# Reshaping a Nanobody Surface Against a HicB-Family Protein

The target is a predicted nuclease of the RNase H fold, from the HicB family, found in Methylobacteriaceae. The sequence may be one domain of it. The binder is a nanobody, and its site on the target combines exposed strands, the loops beside them and parts of two helices. Greasy patches lie close to acidic side chains.

Target sequence: MQGYIAIIQPPDSSGEYAVVFPDVPGCASCGETFASAVEAGREALSLHLGSMRADGEALPVARSYETILADPDWAEERQGATLQLITPRALTGERVRVNITIDKGLLRQADEAAQARGLTRSGLIEDALAATIGA

Starting binder sequence: EVQLVESGGGTVQPGGSLRLSCEVSGTSSIFINMGWDRQAPGKQRELVATIFSSGGTKYADSVKGRFAISRDKDKNTVYLEMNNLKPEDTAVYYCDVKLISRGRLKISDSWGQGTQVTVSS

The two are predicted to dock like this:
Amino acid sequence: MQGYIAIIQPPDSSGEYAVVFPDVPGCASCGETFASAVEAGREALSLHLGSMRADGEALPVARSYETILADPDWAEERQGATLQLITPRALTGERVRVNITIDKGLLRQADEAAQARGLTRSGLIEDALAATIGA
Amino acid sequence: EVQLVESGGGTVQPGGSLRLSCEVSGTSSIFINMGWDRQAPGKQRELVATIFSSGGTKYADSVKGRFAISRDKDKNTVYLEMNNLKPEDTAVYYCDVKLISRGRLKISDSWGQGTQVTVSS
């Protein structure tokens, strides 16, 4: 997966880290910790690029760390910031059909929970897997 | 200066539907999330729905399954589809946005003047 450089600013009065992607306009996130801001950034990047692919748009050109570091248009944003390469999640790609065997009682409980949350069975399972593996 | 213009409010019978719109203009800032809060008379303002720039959504428990938030990226507009409306949904609905400003990457919140939604028999 092609990674993109993020600019990550430490918190000001808001208490949150700010994350932007110079090469992916309109892609941004925040988080109360550095780690959560990076993960929110990975999620935002993954969905933004996925939407572009679904719409048939070419993905943005990913410039190098050194190019972004030297870009005068982003000089102010870099002050006091961390520049980090963030790679999109592979899981934000194409959905595929899988067959699984699962305990019947657990599946009934999962279906009830999915309905209560306005999710499909597949949506609930996907959310649970993502949460368990830290994706 | 960011401008938020809400529309789509009104009066509807219980069980009815409304679609709220919020057009955001006048800013070059980057959006983290957009959404809707509401405030009923004598009550505290509460979150109704949020859509993140990533496409993820969050809903208040009281509206899950009945309300749907969506975004038109081309027009910088957020929508709230409200179905199966109940008297307790009566409130002023406020559009809100969370932004990151270029330069210092300062995070800020803005919201509109609100639109009235009334659910009455």
């Amino acid at each position: 997966m092609q990674g993109y450089i993020a600019i990550i600013q430490p918190p000001d009065s808001s208490g949150e880290y700010a994350v932007v992607f110079p090469d992916v306009p309109g892609c941004a996130s925040c988080g109360e910790t550095f780690a959560s801001a990076v993960e929110a950034g990975r999620e935002a990047l993954s969905l933004h690029l996925g939407s572009m692919r679904a719409d048939g748009e070419a993905l943005p050109v990913a410039r190098s760390y050194e190019t972004i570091l030297a870009d005068p248009d982003w000089a102010e944003e870099r002050q006091g910031a961390t520049l980090q390469l963030i790679t999109p999640r592979a899981l934000t790609g194409e959905r595929v059909r899988v067959n699984i065997t699962i305990d019947k009682g657990l599946l009934r409980q999962a279906d009830e929970a999915a309905q209560a949350r306005g999710l499909t069975r597949s949506g609930l399972i996907e959310d649970a897997l993502a949460a368990t593996i830290g994706a | 200066e960011v401008q938020l213009v809400e529309s789509g409010g009104g009066t509807v019978q219980p069980g009815g539907s409304l679609r709220l719109s919020c057009e955001v203009s006048g800013t070059s800032s980057i959006f983290i999330n957009m959404g809707w809060d509401r405030q009923a008379p004598g009550k505290q303002r509460e979150l109704v729905a949020t859509i993140f720039s990533s496409g993820g959504t969050k809903y208040a428990d009281s509206v899950k399954g009945r309300f749907a938030i969506s975004r038109d990226k081309d027009k910088n507009t957020v929508y709230l589809e409200m179905n199966n409306l109940k008297p307790e949904d009566t409130a002023v609905y406020y559009c809100d946005v969370k932004l990151i400003s270029r330069g210092r990457l300062k995070i800020s919140d803005s919201w509109g003047q609100g639109t009235q939604v009334t659910v009455s028999s």

Residues are numbered sequentially along each chain. All structures here are computed models, and every change in binding is a prediction, not a measurement.

In the starting design, CDR1 places I30 against target V20, G26 and A28, and I32 against target S29 and C30. In CDR2, S53 hydrogen-bonds to the backbone of target A28, while S54 rests on target E43, A44 and L47. CDR3 supplies the rest: K98 pairs with target E16, I100 and I107 cover the strand around target A18, L105 reaches target Q9, V20 and E77, and R102 and G103 hold target E77.

Each candidate below is built on the best design so far and compared with it. Its substitutions are kept only if binding is predicted to improve.

## S54W/K98F

The S54W/K98F variant is predicted to bind the target much worse, so the starting design remains the best. S54 is a small CDR2 residue beside target E43, A44 and L47, and K98 in CDR3 forms a salt bridge with target E16. The model finds no reliable pose for the variant. Phenylalanine has no charge to offer E16, which may contribute, but the large tryptophan changes at the same time.

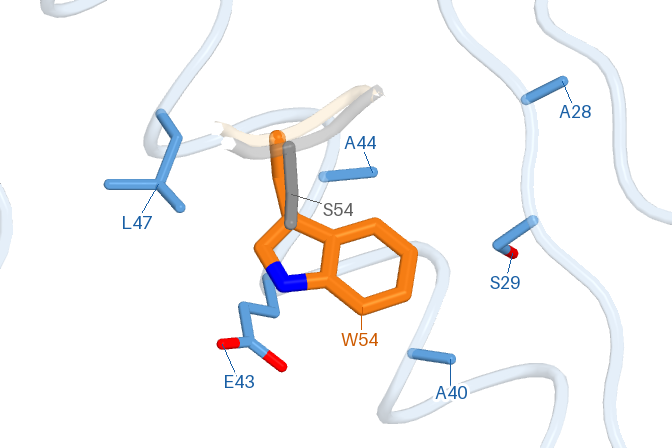
S54W, with the old side chain gray, the new one orange and target residues blue, including E43, A44 and L47; the variant is laid onto the earlier design's pose. Each close-up shows one of several predicted models, with close polar atoms joined by dashes; the text follows the consensus of the predictions, so the two can differ.

## I30K/L105S

I30K/L105S is expected to weaken the complex with the target severely, and both substitutions are dropped. I30 lies against target V20, G26 and A28, and L105 against target Q9, V20 and E77. No dependable pose emerges. A likely reason is that a charged lysine and a small, polar serine both suit the greasy surface around V20 poorly.

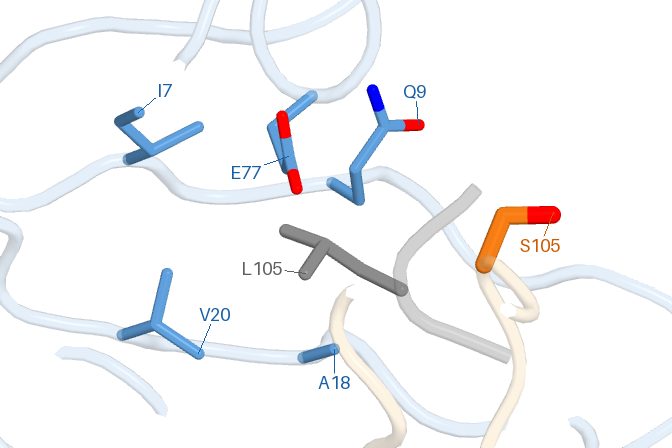
L105S near target Q9, V20 and E77, laid onto the earlier design's pose.

## S54N/K98Q/I100A

Adding S54N/K98Q/I100A to the binder should make binding much weaker, so the starting design still leads. The substitutions affect S54's contacts with the target helix, K98's salt bridge with target E16 and I100's contact with target A18 and V20. The pose is again unresolved. Glutamine is polar but uncharged, and alanine is smaller than isoleucine, so lost charge and lost greasy surface are both plausible causes.

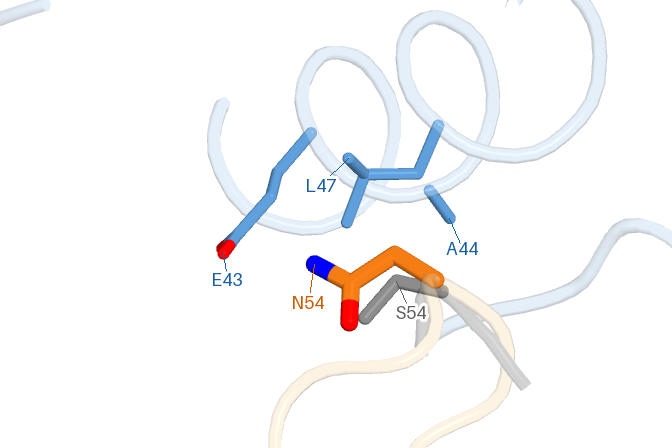
S54N beside target E43, A44 and L47, laid onto the earlier design's pose.

## S53I/S54G/R102D

The S53I/S54G/R102D variant is predicted to bind the target far less well, and it is not carried forward. S53's side chain hydrogen-bonds to the backbone of target A28. R102 does more: it hydrogen-bonds to the backbone of target D73, lies against target W74 and pairs with target E77. With no trustworthy pose, the clearest inference is charge reversal, since aspartate would repel E77 where arginine attracts it.

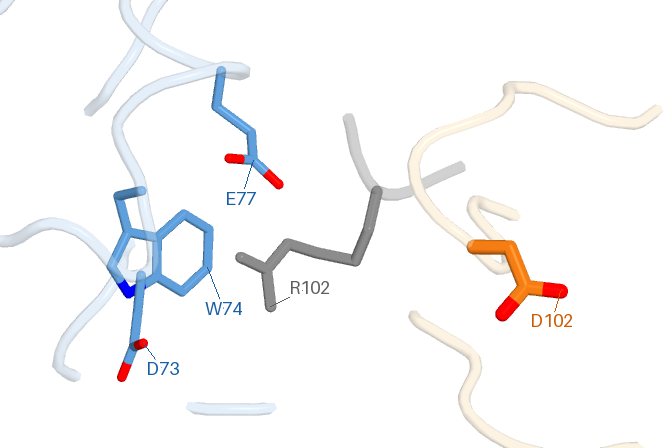
R102D near target D73, W74 and E77, laid onto the earlier design's pose.

## S54T/G103N/L105Y

S54T/G103N/L105Y is expected to weaken the complex with the target by a large margin, leaving the starting design in place. G103 uses its backbone to hydrogen-bond with target E77, including E77's own backbone, and L105 sits alongside. The model cannot settle the variant's position. Asparagine and tyrosine both add bulk here, which may disturb a close fit, though S54T changes too.

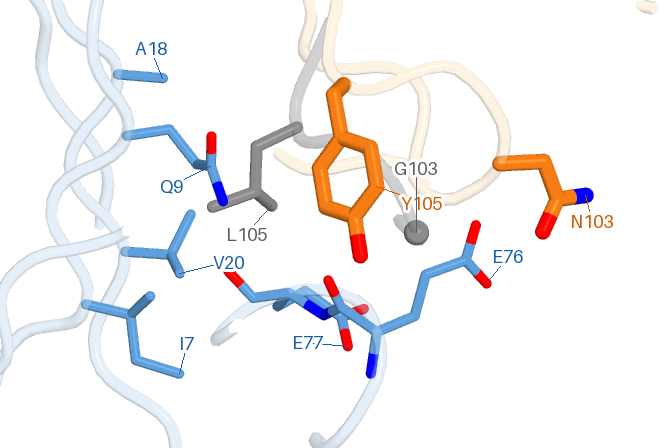
L105Y and G103N near target Q9, V20, E76 and E77, laid onto the earlier design's pose.

## I30M/R102H

Adding I30M/R102H to the binder should make binding much weaker, so neither substitution is kept. I30 contacts target V20, G26 and A28, and methionine is still greasy. R102 spans target D73, W74 and E77, and histidine is shorter and less reliably charged. That makes R102H the more obvious suspect, but the pair is not separated and the pose is uncertain.

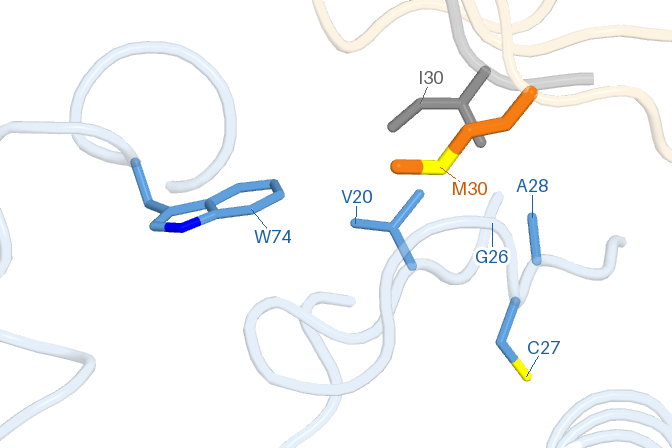
I30M near target V20, G26, A28 and W74.

## N33Y/D109R

The N33Y/D109R variant is predicted to bind the target better, and it becomes the best design so far. Neither N33 in CDR1 nor D109 in CDR3 holds a steady target contact, and the new tyrosine and arginine do not gain one. Framework K73 even loses its hydrogen bond to target S51. The contacts therefore do not explain the gain, and credit cannot be divided between the two substitutions.

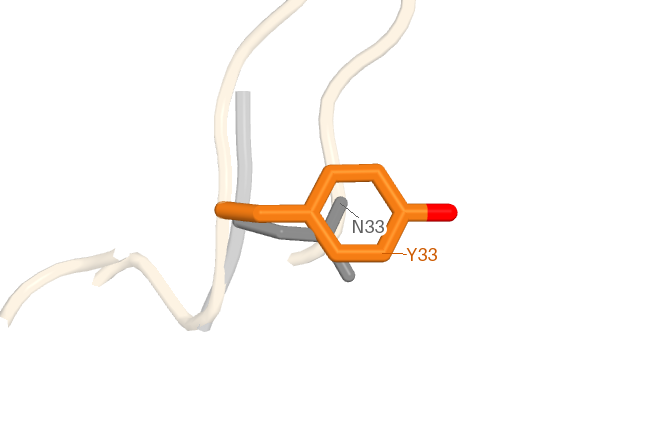
N33Y, with no target residue close enough to be drawn.

## I100Y/R102S

I100Y/R102S is expected to weaken the complex with the target greatly, so the design carrying Y33 and R109 stays on top. I100 covers target A18 and V20, while R102 holds target D73, W74 and E77. The model gives no firm pose. Serine has neither arginine's charge nor its length, a likely cost beside E77, while tyrosine is bulkier and more polar than isoleucine.

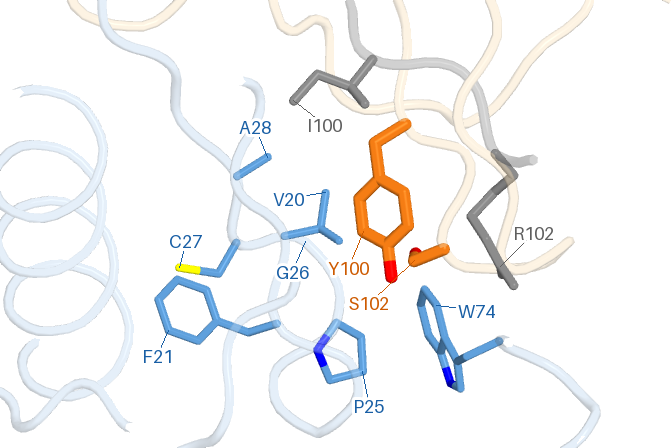
I100Y and R102S, with target V20, G26, A28 and W74 among the residues drawn.

## I32S/S53Y/G103K

Adding I32S/S53Y/G103K to the binder should make binding much weaker, and all three are dropped. In the current best design, I32 meets target S29 and C30, S53 only grazes target G26, C27, A28 and H48, and G103's backbone bonds with target E77. The variant's pose is unclear. Serine gives up greasy surface at position 32, one plausible loss among several changes.

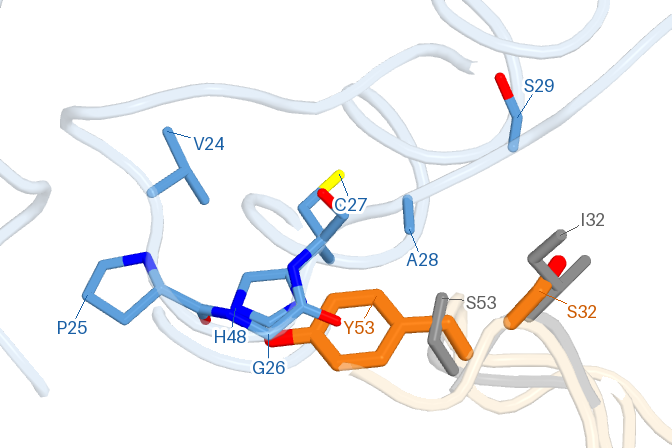
S53Y and I32S near target G26, A28, S29 and H48, laid onto the earlier design's pose.

## S54T/G103L/L105P

The S54T/G103L/L105P variant is predicted to bind the target much worse, so the best design is unchanged. S54 now touches target L47, G103 holds target E77 through its backbone, and L105 contacts target I7, Q9, V20 and E77. No credible pose results. Proline is rigid and could disrupt the shape of CDR3, but the three effects cannot be told apart.

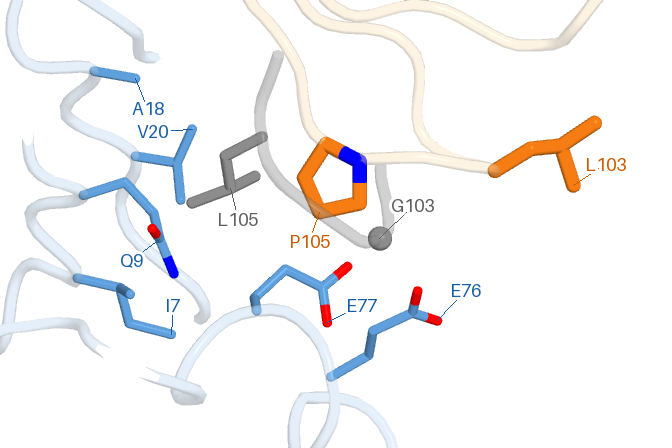
L105P and G103L near target I7, Q9, V20 and E77, laid onto the earlier design's pose.

## I32V/K98I/R102I

I32V/K98I/R102I is expected to weaken the complex with the target heavily, and it is set aside. Here the contacts are visible. V32 keeps target S29 but loses C30, and I98 gives up the salt bridge with target E16 to rest on C30. I102 retains only a faint touch on target E77, while S54 gains H48. Losing two positive charges beside acidic residues is the likeliest reason.

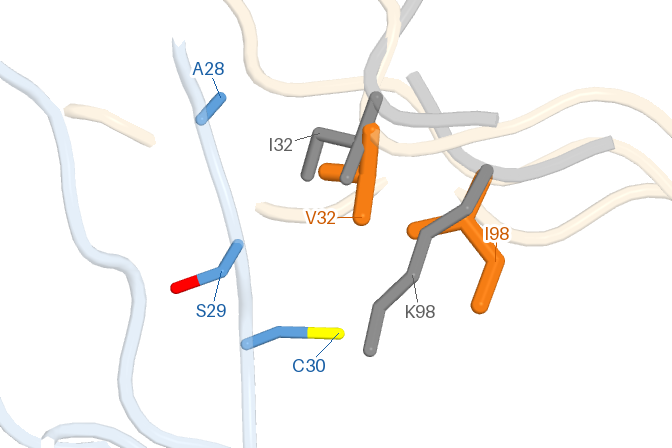
I32V and K98I near target A28, S29 and C30, with the old binder laid onto the new pose.

## F31Y/R104Y/L105V

Adding F31Y/R104Y/L105V to the binder should make binding far weaker, so the best design stands. F31 only skims target G26 and A28, and R104 does the same at target Q9 and E76. L105 is more firmly placed, against target I7, Q9, V20 and E77. Valine is greasy but smaller, so it may fill this spot less well. With no clear pose, that remains tentative.

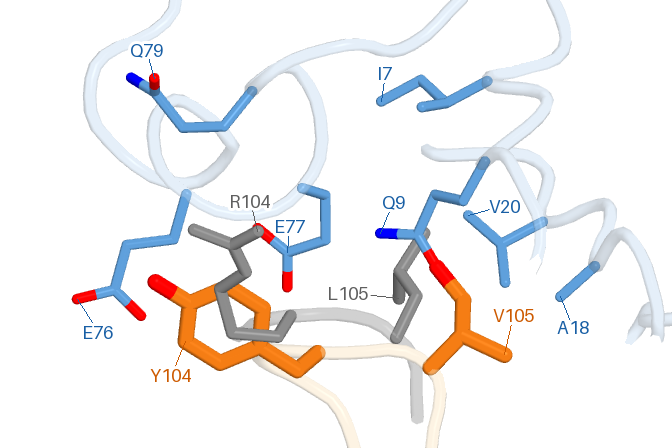
L105V and R104Y near target I7, Q9, V20, E76 and E77.

## S54F/K98W/K106R

The S54F/K98W/K106R variant is predicted to bind the target much worse, despite some new contacts, and is not kept. F54 spreads over target E43, A44 and L47, and R106 forms a salt bridge with target D12. However, W98 loses the salt bridge with target E16 and finds no steady partner, and I30 loses V20. The missing charge pair at position 98 probably outweighs the gains.

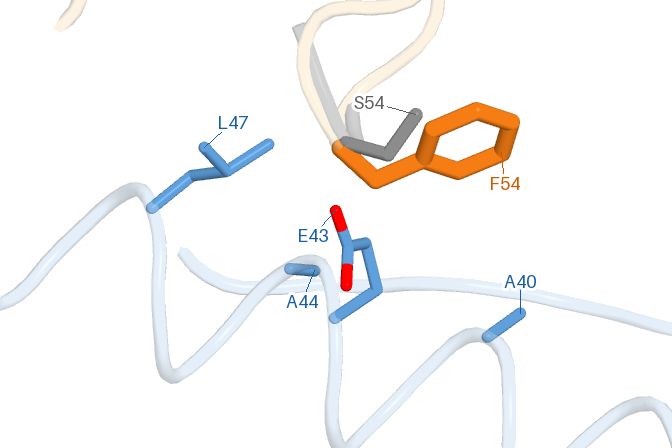
S54F near target E43, A44 and L47, with the old binder laid onto the new pose.

## S54K/G103D/I107L

S54K/G103D/I107L is expected to weaken the complex with the target strongly, so it is dropped. K54 pairs with target E43 and touches L47 and L119, and L107 keeps target S14, E16 and A18 while adding C30. F52 and G56 also gain contact with target G118. Against this, D103 loses G103's backbone bonds to target E77 and brings a negative charge near target E76, where repulsion is likely.

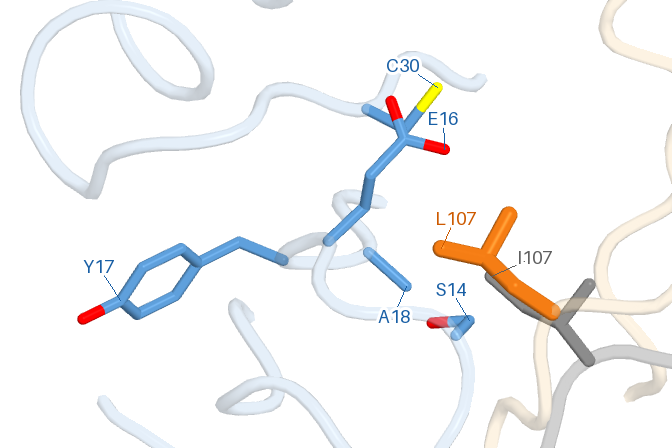
I107L near target S14, E16, A18 and C30.

## S54K/G103A

Adding S54K/G103A to the binder should make binding much weaker, and the best design holds its place. K54 trades target L47 for H48 and S51. A103 only brushes target E76 and E77, without G103's backbone hydrogen bonds. Even alanine's small added side chain may be too much there, although S54K could share the blame.

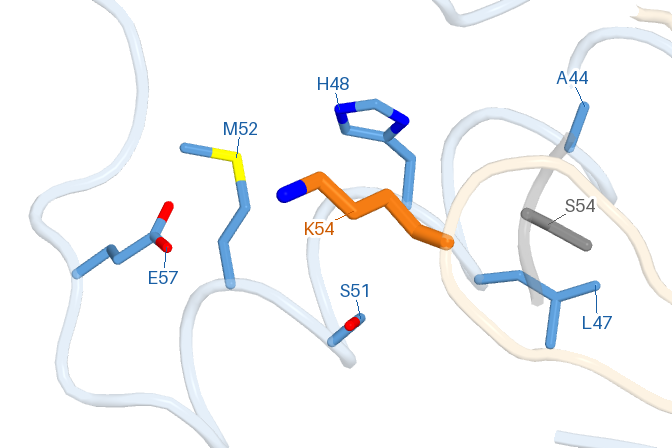
S54K near target L47, H48, S51 and E57.

## S29F/I32V/S54G

The S29F/I32V/S54G variant is predicted to bind the target better, and it becomes the new best design. F29 in CDR1 makes no steady target contact, as S29 did not. V32 keeps both target S29 and C30. G54 loses the firmer contact with target L47, leaving only light touches there and on A44, H48 and S51. These contacts do not account for the gain, and no single substitution can claim it.

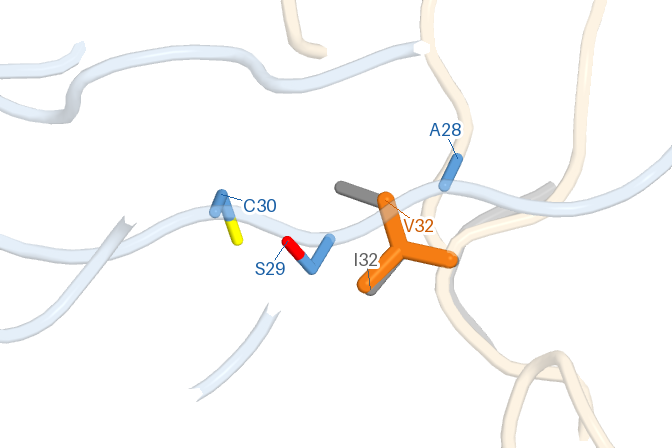
I32V near target A28, S29 and C30.

## The final design

The best design overall combines S29F, I32V, N33Y, S54G and D109R, and is predicted to bind far better than the starting design. Its modelled interface keeps the CDR3 contacts with target E16, A18, V20 and E77. K73 now pairs with target D55, and S53 hydrogen-bonds to the backbone of target G26 and A28.

Final binder sequence: EVQLVESGGGTVQPGGSLRLSCEVSGTSFIFVYMGWDRQAPGKQRELVATIFSGGGTKYADSVKGRFAISRDKDKNTVYLEMNNLKPEDTAVYYCDVKLISRGRLKISRSWGQGTQVTVSS

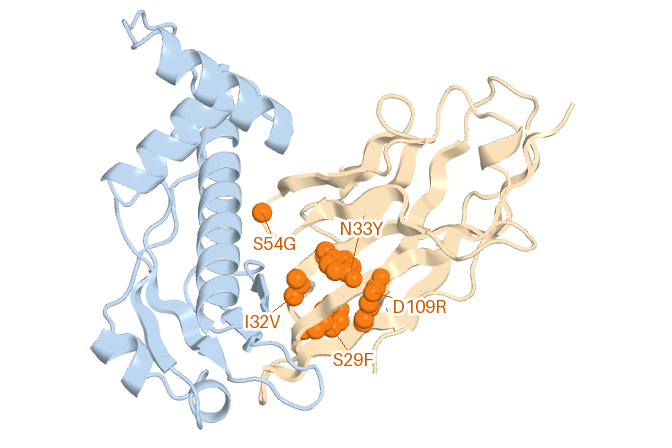
The whole final complex, with the target pale blue, the binder pale orange and the side chains that differ from the start shown as orange spheres.

## What this target wants from a binder

The predictions favor a CDR3 that brings positive charge to the target's acidic residues. R102 belongs opposite target E77, beside D73 and W74: aspartate, histidine, serine and isoleucine all appear in much weaker candidates. K98 belongs opposite target E16, where phenylalanine, glutamine, isoleucine and tryptophan fare no better. Because other residues changed each time, these are strong patterns, not isolated proofs.

Between those charges, the target's strands favor greasy side chains of the right size. Keeping I30, I100 and L105 is the safer choice, since even methionine at 30 and valine at 105 occur only in weaker candidates. Position 32 is more forgiving: valine appears in both a weaker and a better design, whereas serine appears only in a weaker one.

At position 103, glycine is favored. Every replacement tried, from alanine to lysine, accompanies a large predicted loss, consistent with a tight spot where the backbone meets target E77. At position 54, extra contact is no guarantee of better binding: phenylalanine and lysine gain contacts in weaker candidates, while glycine appears in the final design, though also in one poor combination.

Finally, substitutions away from the interface deserve a look. N33Y/D109R improves the prediction without touching the target, for reasons the contacts do not reveal. The advice is to preserve the charge pairs, the greasy core and G103, and to explore around them.